# Reshaping a minibinder for a Curtobacterium mRNA interferase

The target is the mRNA interferase from Curtobacterium sp. Leaf261.

Target sequence: MVIRRGDVHWARLTQTDGLVKRRPVLVVQADRFNRSRIGSVLVVPLTSNTAAGEYPGNVFVPSSVSGLARDSVVTTPEVRSLQRHEVDERIAELPLSLVRDVDRGLRLVLGL

Starting binder: NSERAGYLTKRSLRRNMKKLAKHIKAFLDNGYVASARSYIEEIIEVAKDPRVTRRLLRIVKRYEKENGKDLSEIIDMVEAALAAQ

Modelled complex:
């Protein structure tokens, strides 16, 4: 399975209660690391709680763009490190304009 | 970024103008005018085709008329892009 920055995948995420939930995630790790032997992948989850789009740095993704059942928001503060084996099938490749919006959001929330 | 040609390729853009219009409408309906603007800029940049640019102009102008929303910044940007092509 090829993992590329800007692609949306299903992934197995451990919640705060310790239960594992299958959620859509955006790959934000640079492709030079994705092509390496590193065992981890930096991702940001998508939430169907579209009110999250009001928060600075978050990015709205219409369902027609993602192919998900509902509109979603990339929650840029929620950067996660997953093992490669926790990343499942690709759902979509996001348009570059949205990837650039996520880049700006990440810079904002990370203070870069 | 230029190596990410799969979703928005020159070939797929011409075939998928109805899909692209649906995406633009989804951004605008949800109040994300800046995202719509950036998305349209990407389409123009990838397509490099005045036929696509003219179609985008019609889509945006129609939305403005039908919804009473001021999209003059997007319209001005698309018109400038068309003139440069």
């Amino acid at each position: 399975m090829v993992i590329r920055r800007g692609d949306v995948h299903w992934a197995r995420l451990t919640q705060t209660d310790g239960l594992v939930k299958r959620r859509p995630v955006l790959v934000v790790q640079a492709d030079r690391f994705n092509r390496s032997r590193i065992g981890s992948v930096l991702v940001v989850p998508l939430t169907s709680n579209t009110a999250a789009g009001e928060y600075p740095g978050n990015v709205f993704v219409p369902s027609s763009v993602s192919g998900l059942a509902r509109d979603s928001v990339v929650t840029t503060p929620e950067v996660r490190s997953l093992q490669r084996h926790e990343v499942d099938e690709r759902i979509a490749e996001l348009p570059l304009s949205l990837v650039r919006d996520v880049d700006r959001g990440l810079r904002l929330v990370l203070g870069l | 970024n230029s190596e990410r040609a799969g979703y928005l390729t020159k070939r797929s853009l011409r075939r998928n103008m109805k899909k692209l219009a649906k995406h633009i409408k989804a951004f605008l309906d949800n109040g994300y005018v800046a995202s719509a603007r950036s998305y349209i800029e990407e389409i123009i940049e990838v397509a490099k085709d005045p036929r696509v640019t003219r179609r985008l102009l019609r889509i945006v102008k129609r939305y403005e008329k039908e919804n009473g929303k001021d999209l003059s910044e997007i319209i001005d940007m698309v018109e400038a892009a068309l003139a440069a092509q």

All structures and binding effects here are computational predictions, not laboratory measurements.

## Round 1

Giving the binder phenylalanine in place of both Tyr7 and Tyr32, histidine in place of Tyr39 and aspartate in place of Glu45 seems to diminish predicted affinity sharply. In the starting design, our baseline, Tyr7 and Tyr39 rest on target Pro95 and Tyr32 on target Phe60, while Glu45 makes no lasting contact. The variant has no reliable pose, so the culprit is unclear.

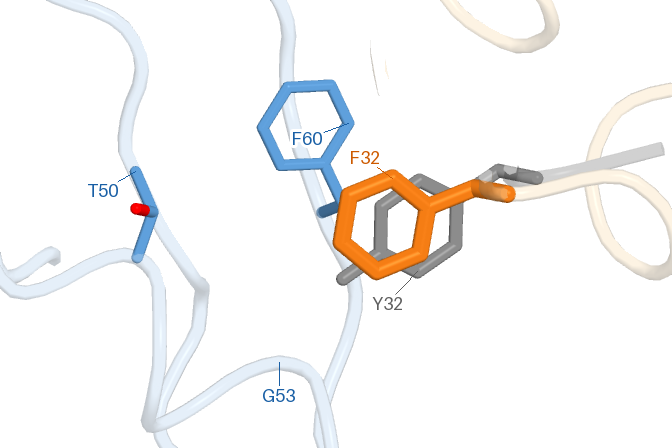
Phenylalanine (orange) in place of Tyr32 (gray), with target Thr50, Gly53 and Phe60 (blue). In every panel, a dashed line is a polar contact in that particular model; the text follows the consensus of the predictions, so the two can differ.

## Round 2

With tyrosine in place of His23, methionine in place of Tyr39 and leucine in place of Glu42, the binder is predicted to associate far less readily. Its placement becomes uncertain. Baseline His23 hydrogen-bonds to the backbone of target Ser64, and Glu42 to that of target Leu96 and Ser97. Leucine's side chain cannot accept such bonds, a plausible cost.

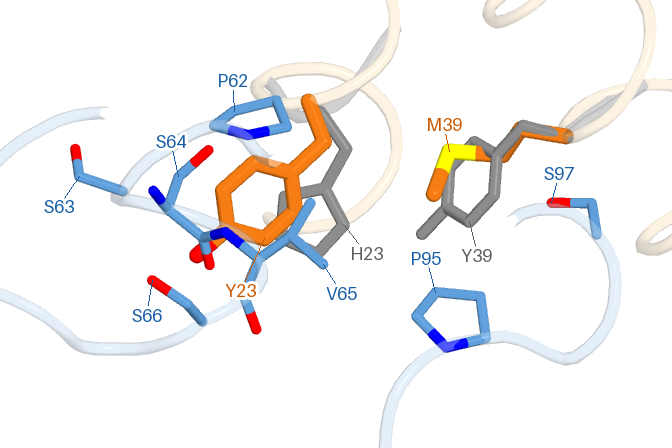
Tyrosine and methionine in place of His23 and Tyr39, overlaid on the baseline pose near target Ser64 and Pro95.

## Round 3

Histidine in place of Asn1, glutamate in place of Arg4, valine in place of Phe27 and tryptophan in place of Tyr32 greatly reduce computed affinity. No convincing complex emerges. The binder's Arg4 forms salt bridges with target Asp7 and Glu93, which glutamate should repel, and valine probably covers target Pro62 and Leu98 less well than Phe27.

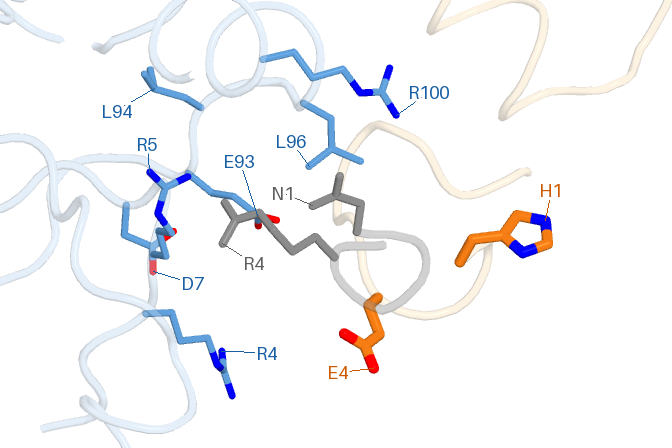
Glutamate and histidine in place of Arg4 and Asn1, overlaid on the baseline pose near target Asp7 and Glu93.

## Round 4

If we put threonine in place of Asn30, glutamate in place of Ser35 and aspartate in place of Tyr39, binding is likely to be much poorer. Without a dependable pose, I can only infer why: one new acid would approach target Asp101, which Ser35 grazes, and the other replaces a ring lying against target Pro95.

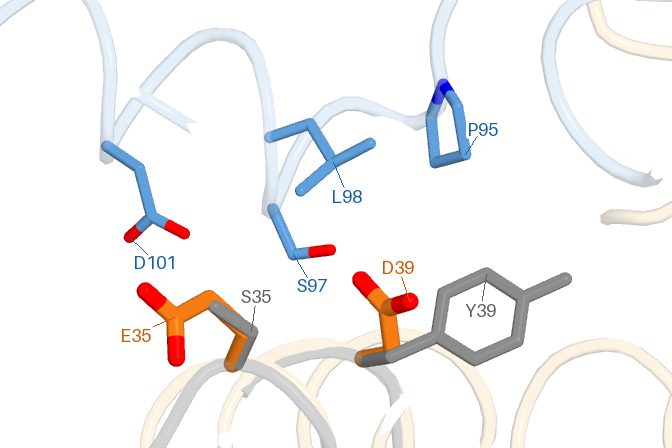
Aspartate and glutamate in place of Tyr39 and Ser35, overlaid on the baseline pose near target Pro95 and Asp101.

## Round 5

Here's the takeaway for leucine in place of both Ala26 and Tyr32, with aspartate in place of Glu42: predicted binding deteriorates badly. The binder finds no settled position. Leucine may crowd target Pro62, where Ala26 sits, and aspartate, though still acidic, may be too short to reach the target's backbone.

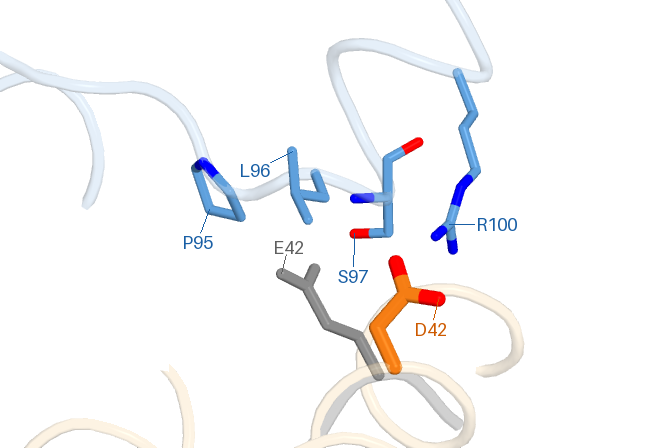
Aspartate in place of Glu42, overlaid on the baseline pose near target Leu96 and Ser97.

## Round 6

Valine in place of Leu8, arginine in place of both Lys22 and Tyr32, and lysine in place of Ser35 seem to weaken modelled affinity severely. Baseline Leu8, Lys22 and Tyr32 touch target Pro95, Ser64 and Phe60, respectively. Lysine might have paired with target Asp101, but the pose is too uncertain to tell.

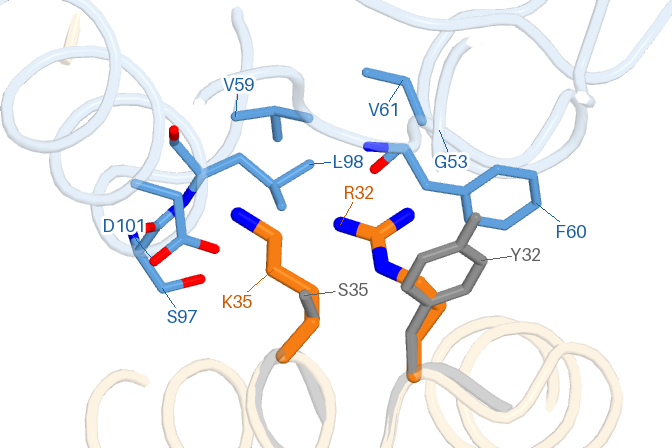
Arginine and lysine in place of Tyr32 and Ser35, overlaid on the baseline pose near target Phe60 and Asp101.

## Round 7

With tryptophan in place of Tyr7, aspartate in place of His23 and lysine in place of Asn30, the binder is predicted to associate more readily. All three swaps enter the baseline. Trp7 leaves target Pro95 and only brushes target Glu93. Asp23 hydrogen-bonds to target Ser64 and stays against Val65, while Lys30 keeps the contact with target Phe60 and adds a hydrogen bond to Thr50.

Elsewhere, binder Tyr32 reaches target Gly53, and binder Ser35 hydrogen-bonds to target Asp101. These added contacts may explain the gain, though no swap can be credited alone.

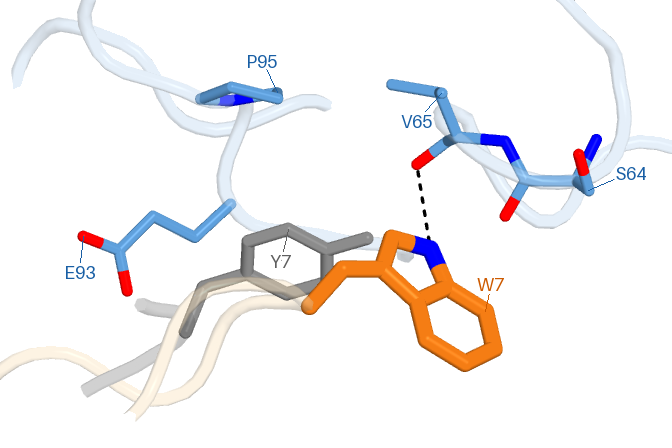
Tryptophan in place of Tyr7, with target Val65, Glu93 and Pro95.

## Round 8

Histidine in place of Arg4, tryptophan in place of Phe27 and proline in place of Ser35 lower computed affinity steeply. Trp27 still meets target Phe60, Pro62 and Leu98. However, His4 gives up the salt bridge to target Glu93 and the backbone bond to Leu94, Pro35 cannot hydrogen-bond to target Asp101, and binder Tyr32 leaves target Gly53. I suspect the polar losses, and proline may also strain the binder's third helix.

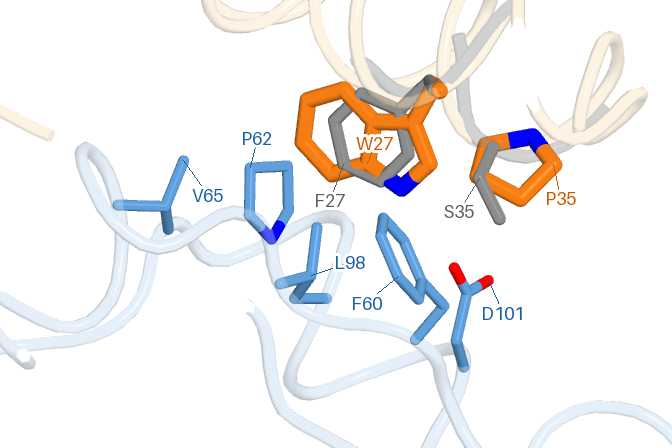
Tryptophan and proline in place of Phe27 and Ser35, with target Phe60, Leu98 and Asp101.

## Round 9

Put methionine in place of Leu8, glutamate in place of Asp23 and isoleucine in place of Phe27, and binding is likely to be far poorer. No trustworthy pose remains. Glutamate may overshoot target Ser64, and isoleucine lacks the flat ring that spans target Phe60, Pro62 and Leu98.

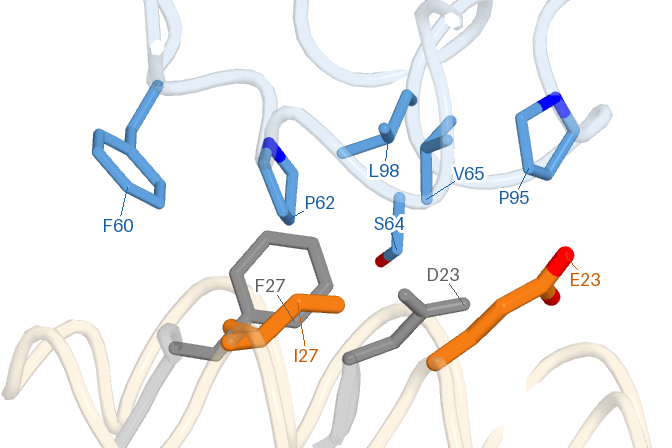
Isoleucine and glutamate in place of Phe27 and Asp23, with target Phe60, Pro62 and Ser64.

## Round 10

For tyrosine in place of Trp7, phenylalanine in place of Leu8, glutamate in place of Val33 and serine in place of Ala47, predicted binding improves. This becomes the baseline. The restored Tyr7 lies against target Val65 and Pro95, and Phe8 takes over leucine's contact with Pro95. Aromatic faces stack well on proline, which may outweigh binder Arg4 slipping off target Leu96. Positions 33 and 47 have no persistent target contact before or after.

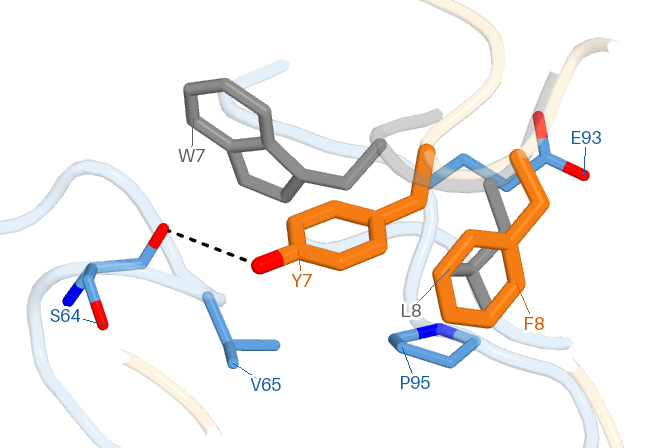
Tyrosine and phenylalanine in place of Trp7 and Leu8, with target Val65 and Pro95.

## Round 11

Methionine in place of Phe8, asparagine in place of Tyr39 and glutamine in place of Glu42 seem to cut predicted affinity heavily. The docking is unreliable, perhaps because two rings leave target Pro95 together. Glutamine also lacks the charge that probably strengthens Glu42's bonds to target Leu96 and Ser97.

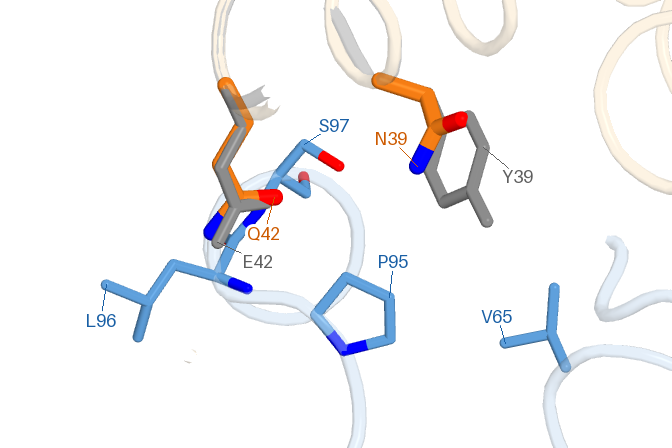
Glutamine and asparagine in place of Glu42 and Tyr39, overlaid on the baseline pose near target Pro95 and Ser97.

## Round 12

With phenylalanine in place of Tyr7, tyrosine in place of Phe8 and glutamate in place of Lys22, the binder is expected to associate much less readily. Tyr8 stays on target Pro95, but Phe7 disengages from it and from Val65. Position 22 has no stable contact either way, and binder Arg4 gains contacts with target Leu94 and Leu96. Since Trp7 was tolerated with little contact, these changes only partly explain the drop.

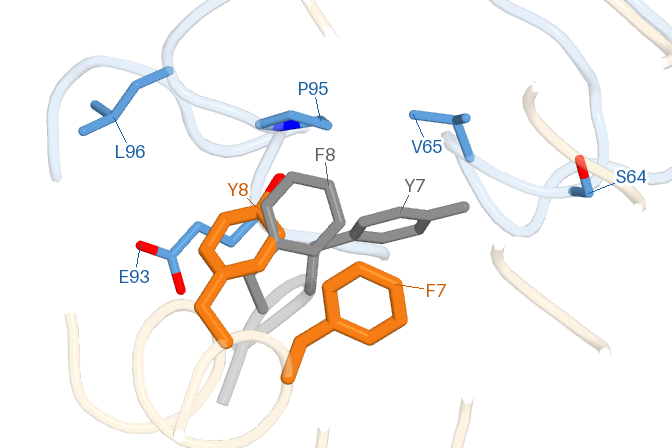
Phenylalanine and tyrosine in place of Tyr7 and Phe8, with target Val65 and Pro95.

## Round 13

Histidine in place of Gly6, methionine in place of Tyr7 and leucine in place of Ser38 greatly reduce modelled affinity. The binder cannot be placed with confidence. Gly6 and Ser38 only skim target Glu93 and Ser97, so added bulk may crowd them, while methionine removes the ring against target Val65 and Pro95.

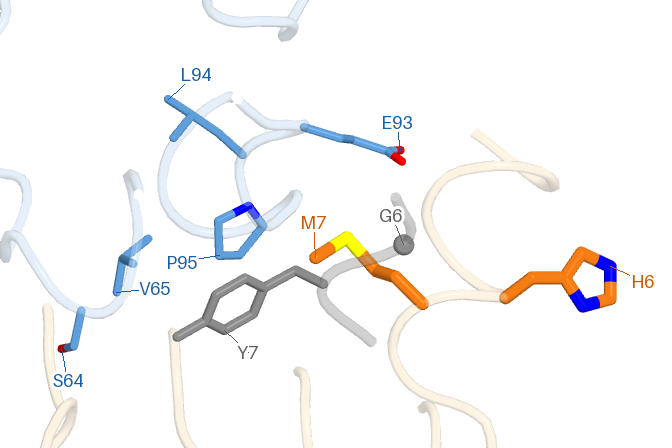
Methionine and histidine in place of Tyr7 and Gly6, overlaid on the baseline pose near target Glu93 and Pro95.

## Round 14

If tyrosine goes in place of Arg4, Lys22 and Ser35, and glutamate in place of Ser38, binding is likely to be far poorer. The pose is again unresolved. Of the old side chains, only Ser35 is firmly engaged in this baseline, and tyrosine may be too large to reproduce its bond to target Asp101.

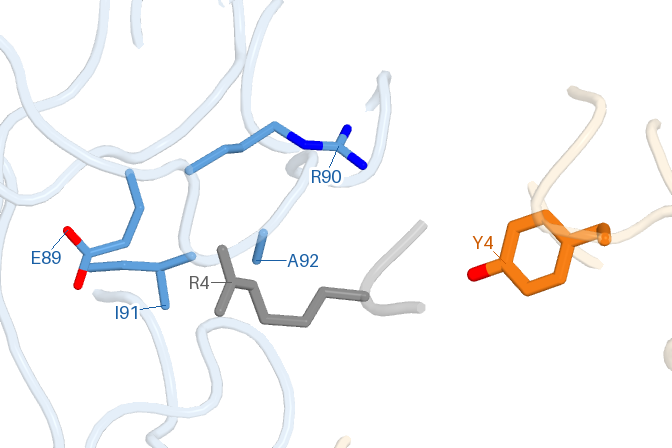
Tyrosine in place of Arg4, overlaid on the baseline pose near target Glu89 and Arg90.

## Round 15

With leucine in place of Lys19 and isoleucine in place of both Tyr32 and Glu42, predicted binding deteriorates sharply. No credible pose is found. The old side chains hydrogen-bond to the target's backbone at Ser64, Gly53 and the Leu96–Ser97 stretch, respectively, and hydrocarbon replacements cannot do so.

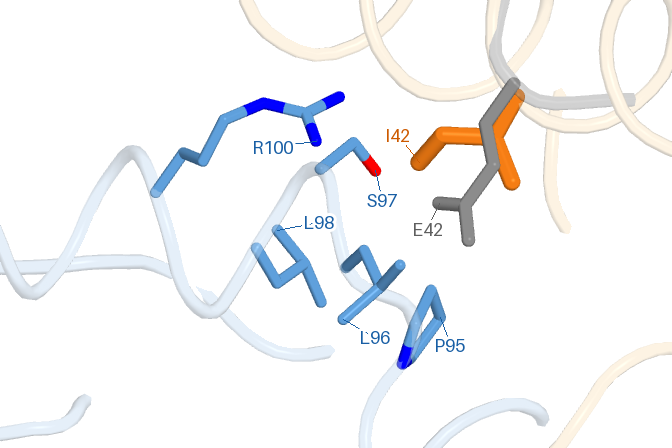
Isoleucine in place of Glu42, overlaid on the baseline pose near target Leu96 and Ser97.

## Round 16

Leucine in place of Met17, proline in place of Leu20 and glutamine in place of Glu64 seem to enhance predicted affinity greatly. All three are kept. None of these binder positions holds a target contact before or after, and the only new encounter, binder Arg4 near target Arg90, should be repulsive. The contacts therefore do not explain the gain. Proline could reshape the binder's second helix, but that is conjecture.

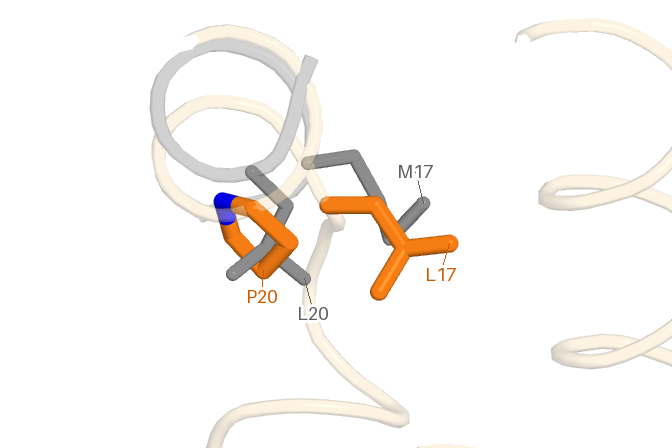
Leucine and proline in place of Met17 and Leu20, with no target residue close enough to draw.

## The final design

The best design combines rounds 7, 10 and 16. It is predicted to bind far better than the start, with a confidently modelled interface.

Final binder: NSERAGYFTKRSLRRNLKKPAKDIKAFLDKGYEASARSYIEEIIEVSKDPRVTRRLLRIVKRYQKENGKDLSEIIDMVEAALAAQ

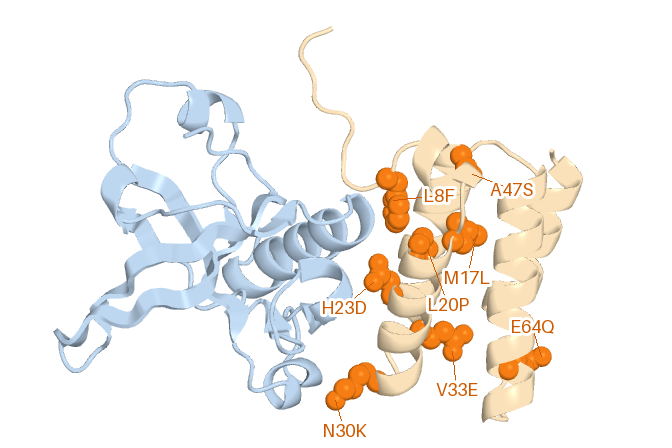
The final complex, with the target pale blue, the binder pale orange and side chains that differ from the start as orange spheres.

## What this target wants

The predictions favor aromatic rings on two nonpolar patches. Binder Tyr7, Phe8 and Tyr39 surround target Pro95. Binder Phe27 spans target Phe60, Pro62 and Leu98, with the small Ala26 against Pro62 and Lys30 and Tyr32 against Phe60.

They also favor polar groups of the right reach: binder Glu42 for the backbone of target Leu96 and Ser97, Lys19 and Asp23 for target Ser64, Ser35 for target Asp101, and Arg4 for target Asp7 and Glu93.

They argue against replacing binder Arg4, Phe27, Tyr32, Ser35, Tyr39 or Glu42, since every variant that did so fared far worse, even with conservative swaps. Because swaps always came in groups, each of these preferences remains an inference.